Scientist: The starting design is a nanobody against a DinB-like domain-containing protein.

Target: MTKEIEHLLQAFEEWALFVKTMIHLQERIWNSSLEEGKWTMKSIVSHVMLWDRYFYKEAIEKITLKQPVTLKHMNFEEFNRKAIEFGNRTETSEIVNKAITYRHKIMNDIRGLSEEQLHQTYLDAEGNVFYIPQYLKDFIWHDQHHMEPLKTYLESLEA

Starting nanobody, numbered sequentially along its chain: QVQLVESGGGLVRPGGSLRLSCAASGSGLPFFQYGWYRQAPGKQRELVARIILQILIEYADSVKGRFTISRDNAKNAVYLQMNSLKPEDTAVYYCNAQGDDLGTTDYWGQGTQVTVSS

Modelled complex:
Amino acid sequence: MTKEIEHLLQAFEEWALFVKTMIHLQERIWNSSLEEGKWTMKSIVSHVMLWDRYFYKEAIEKITLKQPVTLKHMNFEEFNRKAIEFGNRTETSEIVNKAITYRHKIMNDIRGLSEEQLHQTYLDAEGNVFYIPQYLKDFIWHDQHHMEPLKTYLESLEA
Amino acid sequence: QVQLVESGGGLVRPGGSLRLSCAASGSGLPFFQYGWYRQAPGKQRELVARIILQILIEYADSVKGRFTISRDNAKNAVYLQMNSLKPEDTAVYYCNAQGDDLGTTDYWGQGTQVTVSS
């Protein structure tokens, strides 16, 4: 495993570590919105968890099983709406547990791949490219996009 | 305040190529998703291509195999390479960007004209 991949996995884990710091927050904080009309904290965690579940099931797990990657075209606005609905109907403890579990499943499976598998280009059934280093970079950025507002919001509650 | 500025439109013969560019500026960069839409006279605006991060890409059936969307996050730019152009590709092309917060705020450019004519 290259130094680049090792650094990416360290950065990719930061989301799970951050979610762990929030485990004991009161339910009313979990159900609060960062701003009026914005997603709740619970919805944001559900959203990231469901993207992790999707990529775990349709790409990473498939690669470890030496099966074709099954990523597909989707309506991303609808995906996000369903993630909010899932968060609303699901217990916070379950969402948190799944968020941490899927993130670590992805990391553990990637750690077990050969150098060839790590740097291979995979094609899904629609001909779209999946490349593990780029996937990690993209979701590290996506994690930071969500973590920064969450940290700011939580800090504002302490004041 | 987000600004999207398209460029690269023009007049081209059938079978020709054009490369559209969209420069994004403002807060929230790079955006979670970018898209190219087009609107021909008297028609509704339609999706041409959409890209989420670097890894999830969608094309309209009418452009698959001819058009390629890409993004350069370091430059906050989105591109549409259009090959094998046909007269039915004539439209105003719009860049779209969307964050991944509430997902309800879309940002749109002013559009660039593409005309495919013999």

How does it sit?

Colleague: CDR1 and CDR2 cover a largely aromatic patch, including the target's Trp51, Phe55, Phe76 and Trp141. In CDR3, Asp100 hydrogen-bonds to target histidines and Leu102 rests against a target loop. All structures and outcomes here are computational predictions, not measurements.

Scientist: What does Gln54Asp do in CDR2?

Colleague: It ranks lower than the start. Gln54 lies against the target's Gln134 and Asp138, with a backbone hydrogen bond to the latter. The new design has no reliable placement, possibly because the two aspartates repel.

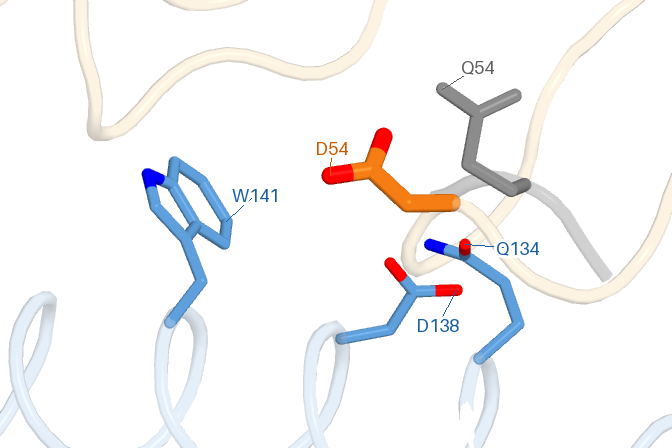
Gln54Asp near target Gln134, Asp138 and Trp141, with the old side chain gray, the new orange and the target blue. In every panel, a dashed line is a polar contact in that particular model; some don't hold up in repeat predictions, and the text doesn't count them.

Scientist: And Leu102Pro in CDR3?

Colleague: That design ranks higher and becomes the current lead. Proline keeps leucine's contacts with the target's Lys38 and Trp39, and may help by stiffening CDR3. The binder's Ile55 also gains target Tyr135, and Ile57 forms a backbone hydrogen bond to target Asn128.

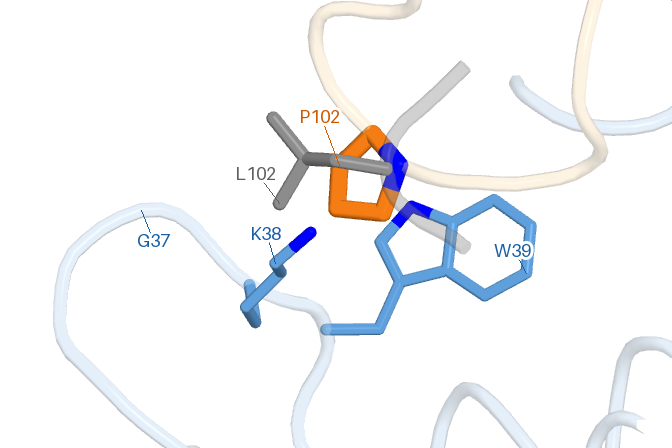
Leu102Pro beside target Gly37, Lys38 and Trp39.

Scientist: What about Pro30Phe in CDR1?

Colleague: It ranks below the current lead. Proline touches the target's Trp141, whereas phenylalanine meets Trp51 and Phe55 with the nanobody docked differently. That rearrangement may cost more than the new aromatic contacts supply.

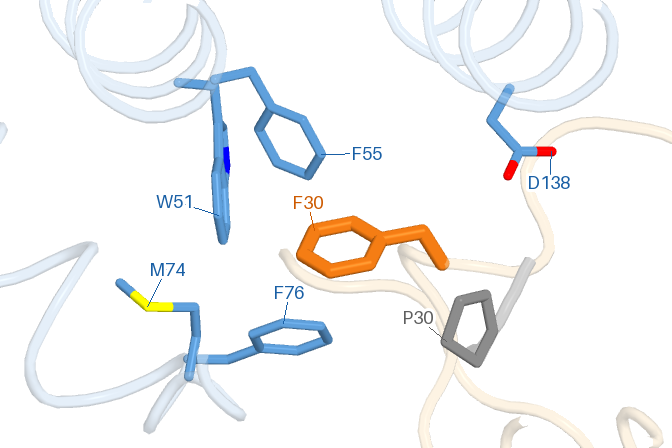
Pro30Phe near target Trp51, Phe55 and Phe76, with the old binder overlaid on the new pose.

Scientist: How does Leu53Tyr fare in CDR2?

Colleague: Far lower. Leu53 nestles against the target's Asp138, Phe139 and Trp141, and with tyrosine the docking becomes uncertain. The larger, hydroxyl-bearing ring probably doesn't fit there.

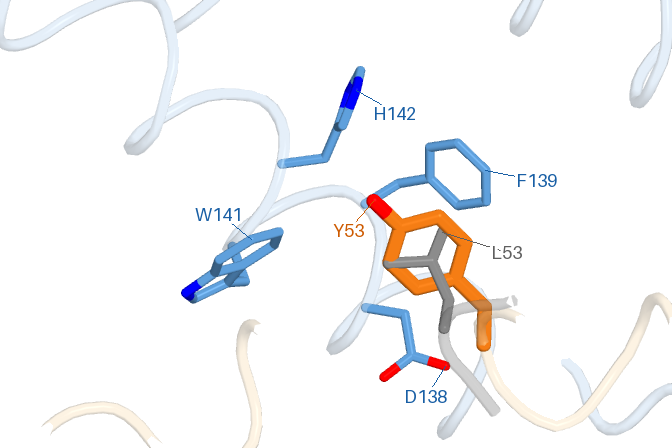
Leu53Tyr beside target Asp138, Phe139 and Trp141.

Scientist: And Ile57Tyr, further along CDR2?

Colleague: This design ranks far lower. Ile57 leans on the target's Asn128 alongside its backbone hydrogen bond. Tyrosine leaves no dependable pose, so isoleucine's shape may matter.

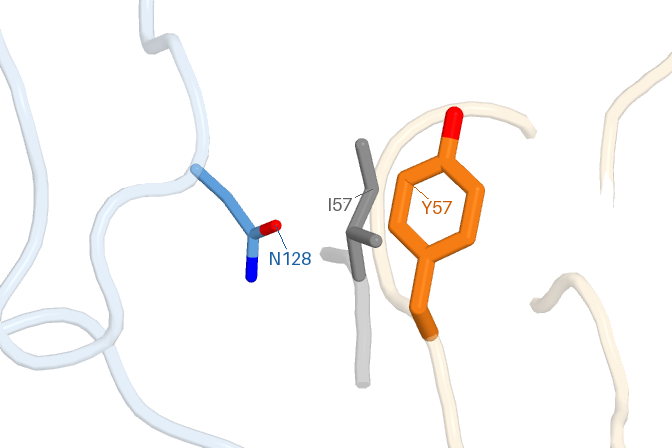
Ile57Tyr beside target Asn128.

Scientist: What happens with Ile57Ala?

Colleague: It falls far lower too, again without a trustworthy placement. Alanine may be too small to cover the target's Asn128, and it lacks the branch near the backbone that favors an extended chain.

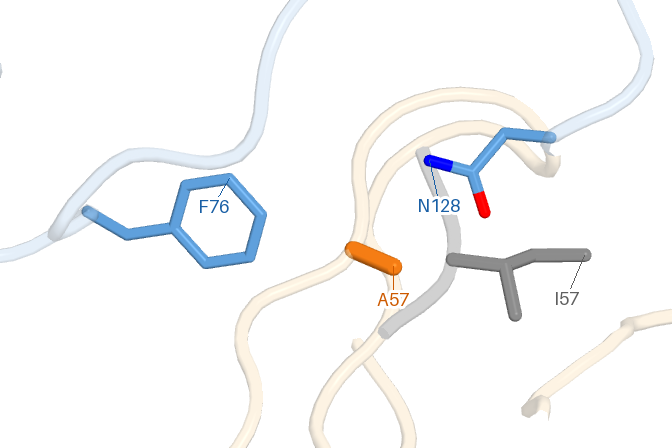
Ile57Ala with target Phe76 and Asn128.

Scientist: And Asp100Lys in CDR3?

Colleague: The design ranks far lower. Asp100 hydrogen-bonds to the target's His47, Asn80, His142 and His146, while the lysine design has no clear docking. A long, positive side chain presumably cannot replace a compact hydrogen-bond acceptor here.

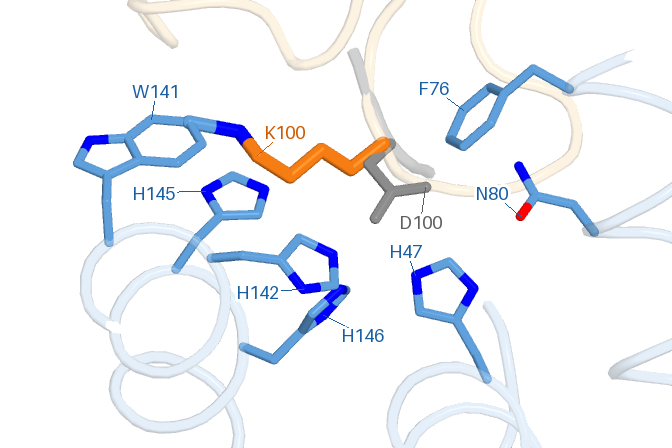
Asp100Lys near target His47, Asn80, His142 and His146.

Scientist: What does Gln54Thr do in CDR2?

Colleague: It ranks higher, so the current lead now carries Thr54 and Pro102. Threonine gives up the target's Gln134 but keeps the backbone bond to Asp138 and adds a side-chain hydrogen bond, plausibly the benefit. Elsewhere, the binder's Gln33 bonds to target His73, Asp100 trades target Asn80 for His145, and Ile55 loses target Phe139.

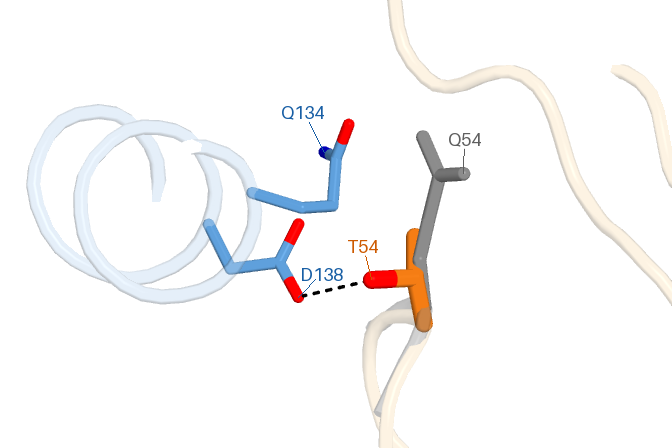
Gln54Thr beside target Gln134 and Asp138.

Scientist: And next door, Ile55Thr?

Colleague: That ranks far lower. Ile55 presses against the target's Phe55, which threonine only grazes, along with Val129, Tyr135 and Asp138. The binder's Phe32 and Gln33 also lose target Phe76. A smaller, polar side chain seems ill suited to this aromatic surface.

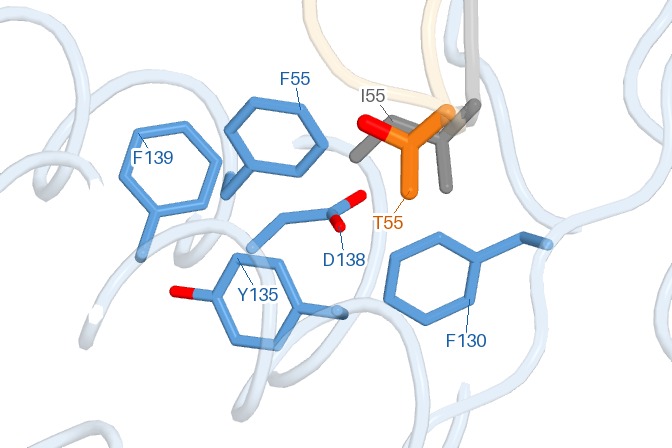
Ile55Thr among target Phe55, Phe130 and Tyr135.

Scientist: What about Pro102Leu, restoring the original CDR3 residue?

Colleague: It comes out far lower. Leucine keeps the target's Trp39 but loses Lys38. The binder's Arg50 gains a salt bridge to target Glu77, while Gln33 and Arg50 lose target His73. Such distant shifts suggest proline helps set the whole nanobody's position.

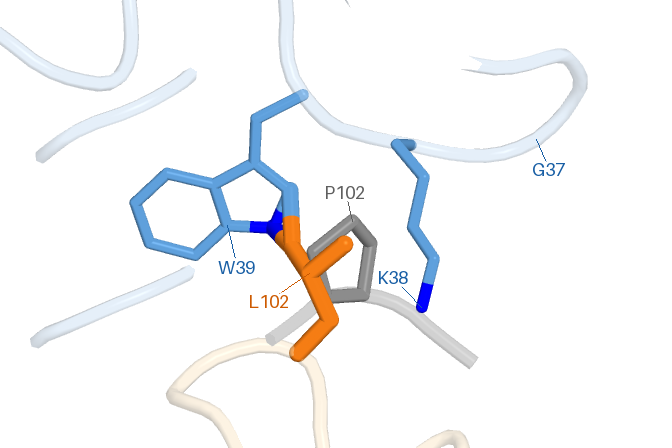
Pro102Leu beside target Gly37, Lys38 and Trp39.

Scientist: How about Ile55Asn in CDR2?

Colleague: This design ranks far lower. Asparagine still meets the target's Phe55 and adds Phe130, but the binder's Gln33, Arg50 and Ile52 lose target His73. As with threonine, putting a polar group among aromatic rings is probably costly.

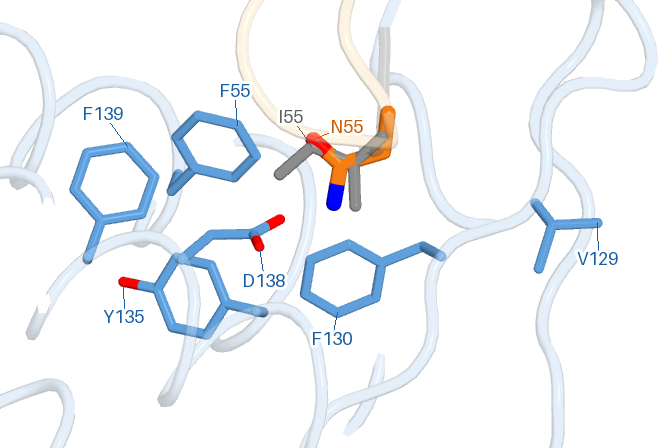
Ile55Asn among target Phe55, Phe130 and Tyr135.

Scientist: And Asp101His in CDR3?

Colleague: It ranks lower. Asp101 hydrogen-bonds to the target's His145, whereas histidine merely brushes that residue and Trp39. The binder's Gln33 and Arg50 also lose target His73. An acidic residue seems the better partner at this edge of the histidine cluster.

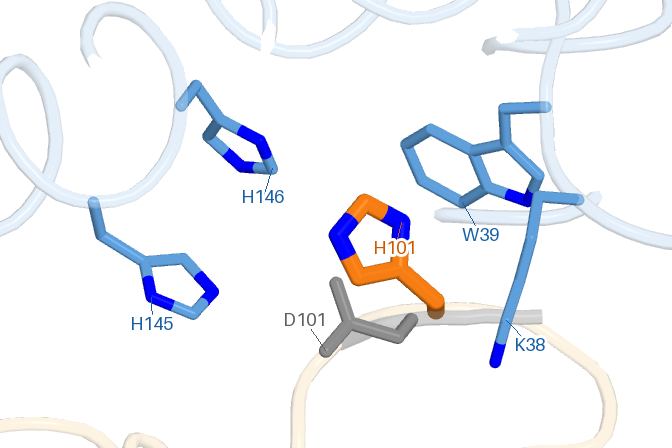
Asp101His near target Trp39 and His145.

Scientist: What does Ile57Leu do in CDR2?

Colleague: The ranking is lower. Leucine still touches the target's Asn128, but the backbone hydrogen bond goes, as do several contacts with target His73. Since these side chains are isomers, the position of the branch probably matters.

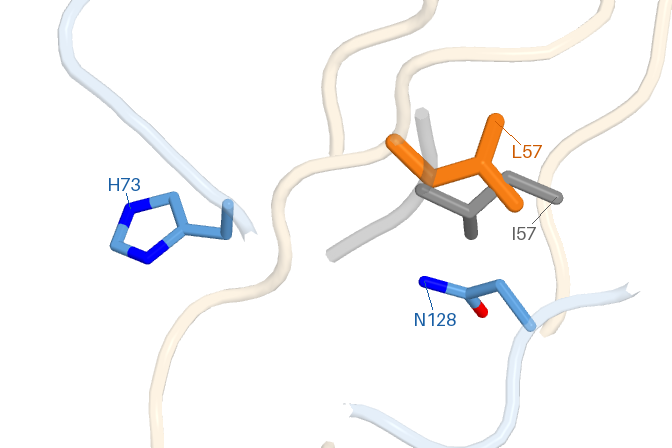
Ile57Leu with target His73 and Asn128.

Scientist: What about Pro30Phe in CDR1, on the current lead?

Colleague: Now it ranks far higher and is carried forward. Phenylalanine keeps proline's contact with the target's Trp141 and extends to His142 and His145, while the binder's framework Asn73 also reaches Trp141. Only Thr54 distinguishes this from the earlier Pro30Phe design, so it may hold the nanobody where the ring can fit.

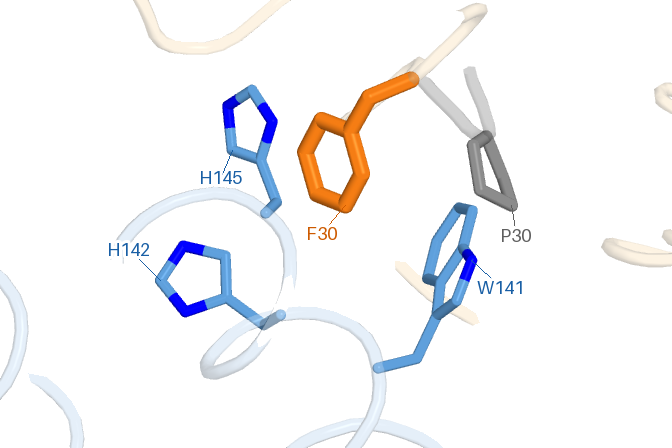
Pro30Phe beside target Trp141, His142 and His145.

Scientist: And Asp100Arg in CDR3?

Colleague: It ranks far lower. Aspartate's hydrogen bonds to the target's His47, His142, His145 and His146 disappear, and arginine lies against target Phe76 in a changed pose. Like lysine, it appears too long or wrongly charged for the cluster.

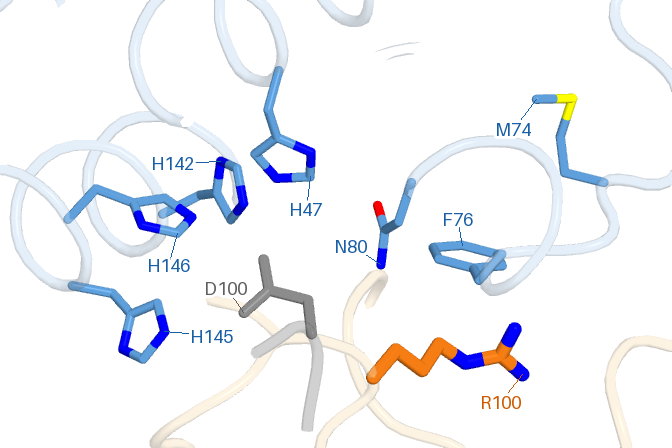
Asp100Arg with target His47, Phe76, His142, His145 and His146.

Scientist: How does Ile57Tyr fare in CDR2 with Phe30 and Thr54 present?

Colleague: It ranks lower than the current lead. This time tyrosine keeps the contact and backbone bond with the target's Asn128 and adds Val129, though the binder's Ile55 loses target Phe130. The ring may disturb neighboring packing, but the contacts don't settle the cause.

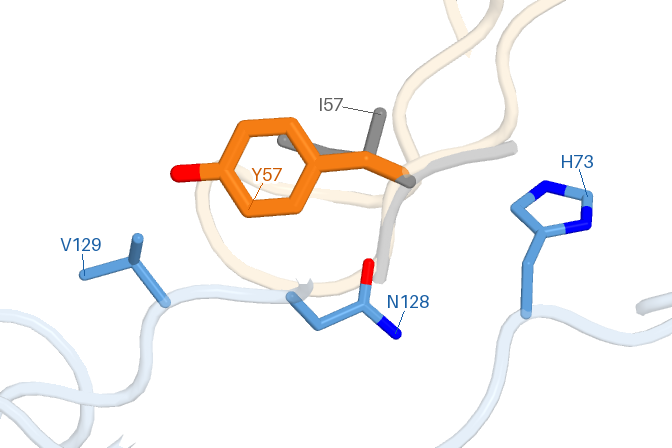
Ile57Tyr with target His73, Asn128 and Val129.

Scientist: And Phe30Arg in CDR1?

Colleague: The two rank about the same, and Phe30 stays. Arginine retains the target's Trp141 and His145, trades His142 for Gln144, and forms a salt bridge with Glu148. That charge pairing may offset the lost aromatic packing.

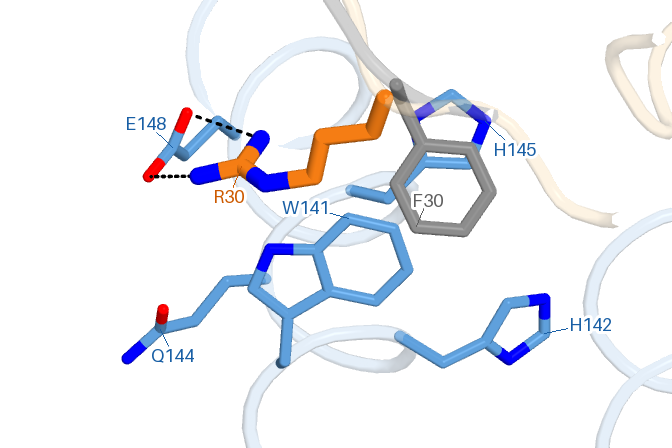
Phe30Arg near target Trp141, Gln144, His145 and Glu148.

Scientist: What does Leu56Pro do in CDR2?

Colleague: It ranks far lower. Leu56 fits among the target's Trp51, Phe55 and the loop from Leu71 to Met74. Proline makes no consistent target contact, and the nanobody docks differently. It probably both vacates that space and distorts CDR2.

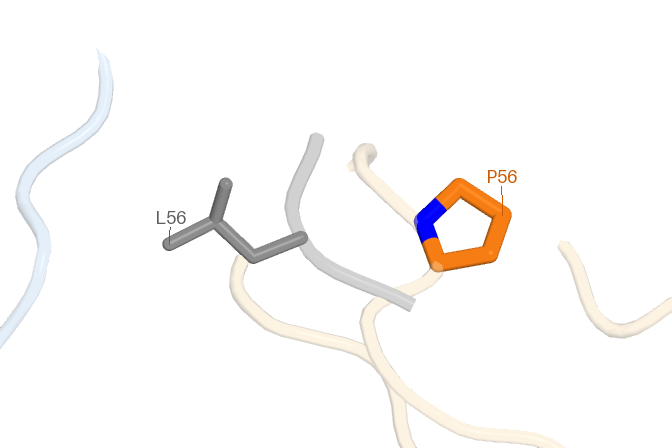
Leu56Pro, with the old binder overlaid on the new pose and no target residue close enough to draw.

Scientist: Which design is best overall?

Colleague: The one combining Pro30Phe, Gln54Thr and Leu102Pro. It ranks far higher than the start and has a confidently predicted interface, though real binding is unknown.

Final nanobody: QVQLVESGGGLVRPGGSLRLSCAASGSGLFFFQYGWYRQAPGKQRELVARIILTILIEYADSVKGRFTISRDNAKNAVYLQMNSLKPEDTAVYYCNAQGDDPGTTDYWGQGTQVTVSS

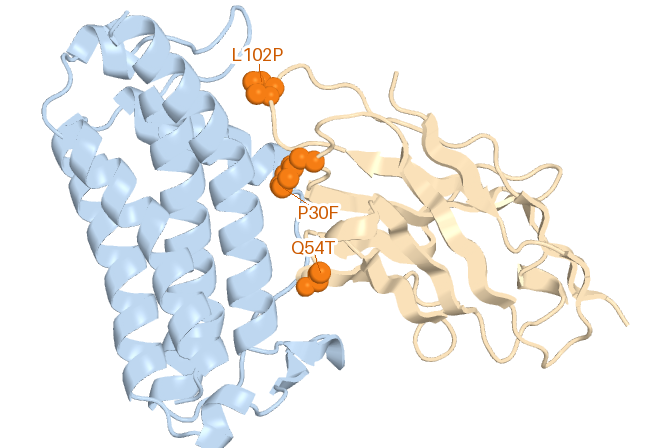
The final complex, with the target pale blue, the binder pale orange and the substituted side chains as orange spheres.

Scientist: So what does this target want from a binder?

Colleague: The predictions favor a hydrophobic CDR2, with Leu53, Ile55 and Leu56 against the target's aromatic patch, alongside Phe32 from CDR1. They favor a small hydrogen-bond donor, Thr54, facing target Asp138, and the branched Ile57 beside target Asn128. In CDR3, they prefer Asp100 and Asp101 toward the target's histidines and a rigid Pro102 against its Lys38 and Trp39. With Thr54 present, binder position 30 suits either phenylalanine or arginine over target Trp141.

On the binder, they argue against positive charge at 100, histidine at 101, aspartate at 54, polar residues at 55, tyrosine at 53, proline at 56, and alanine, leucine or tyrosine at 57.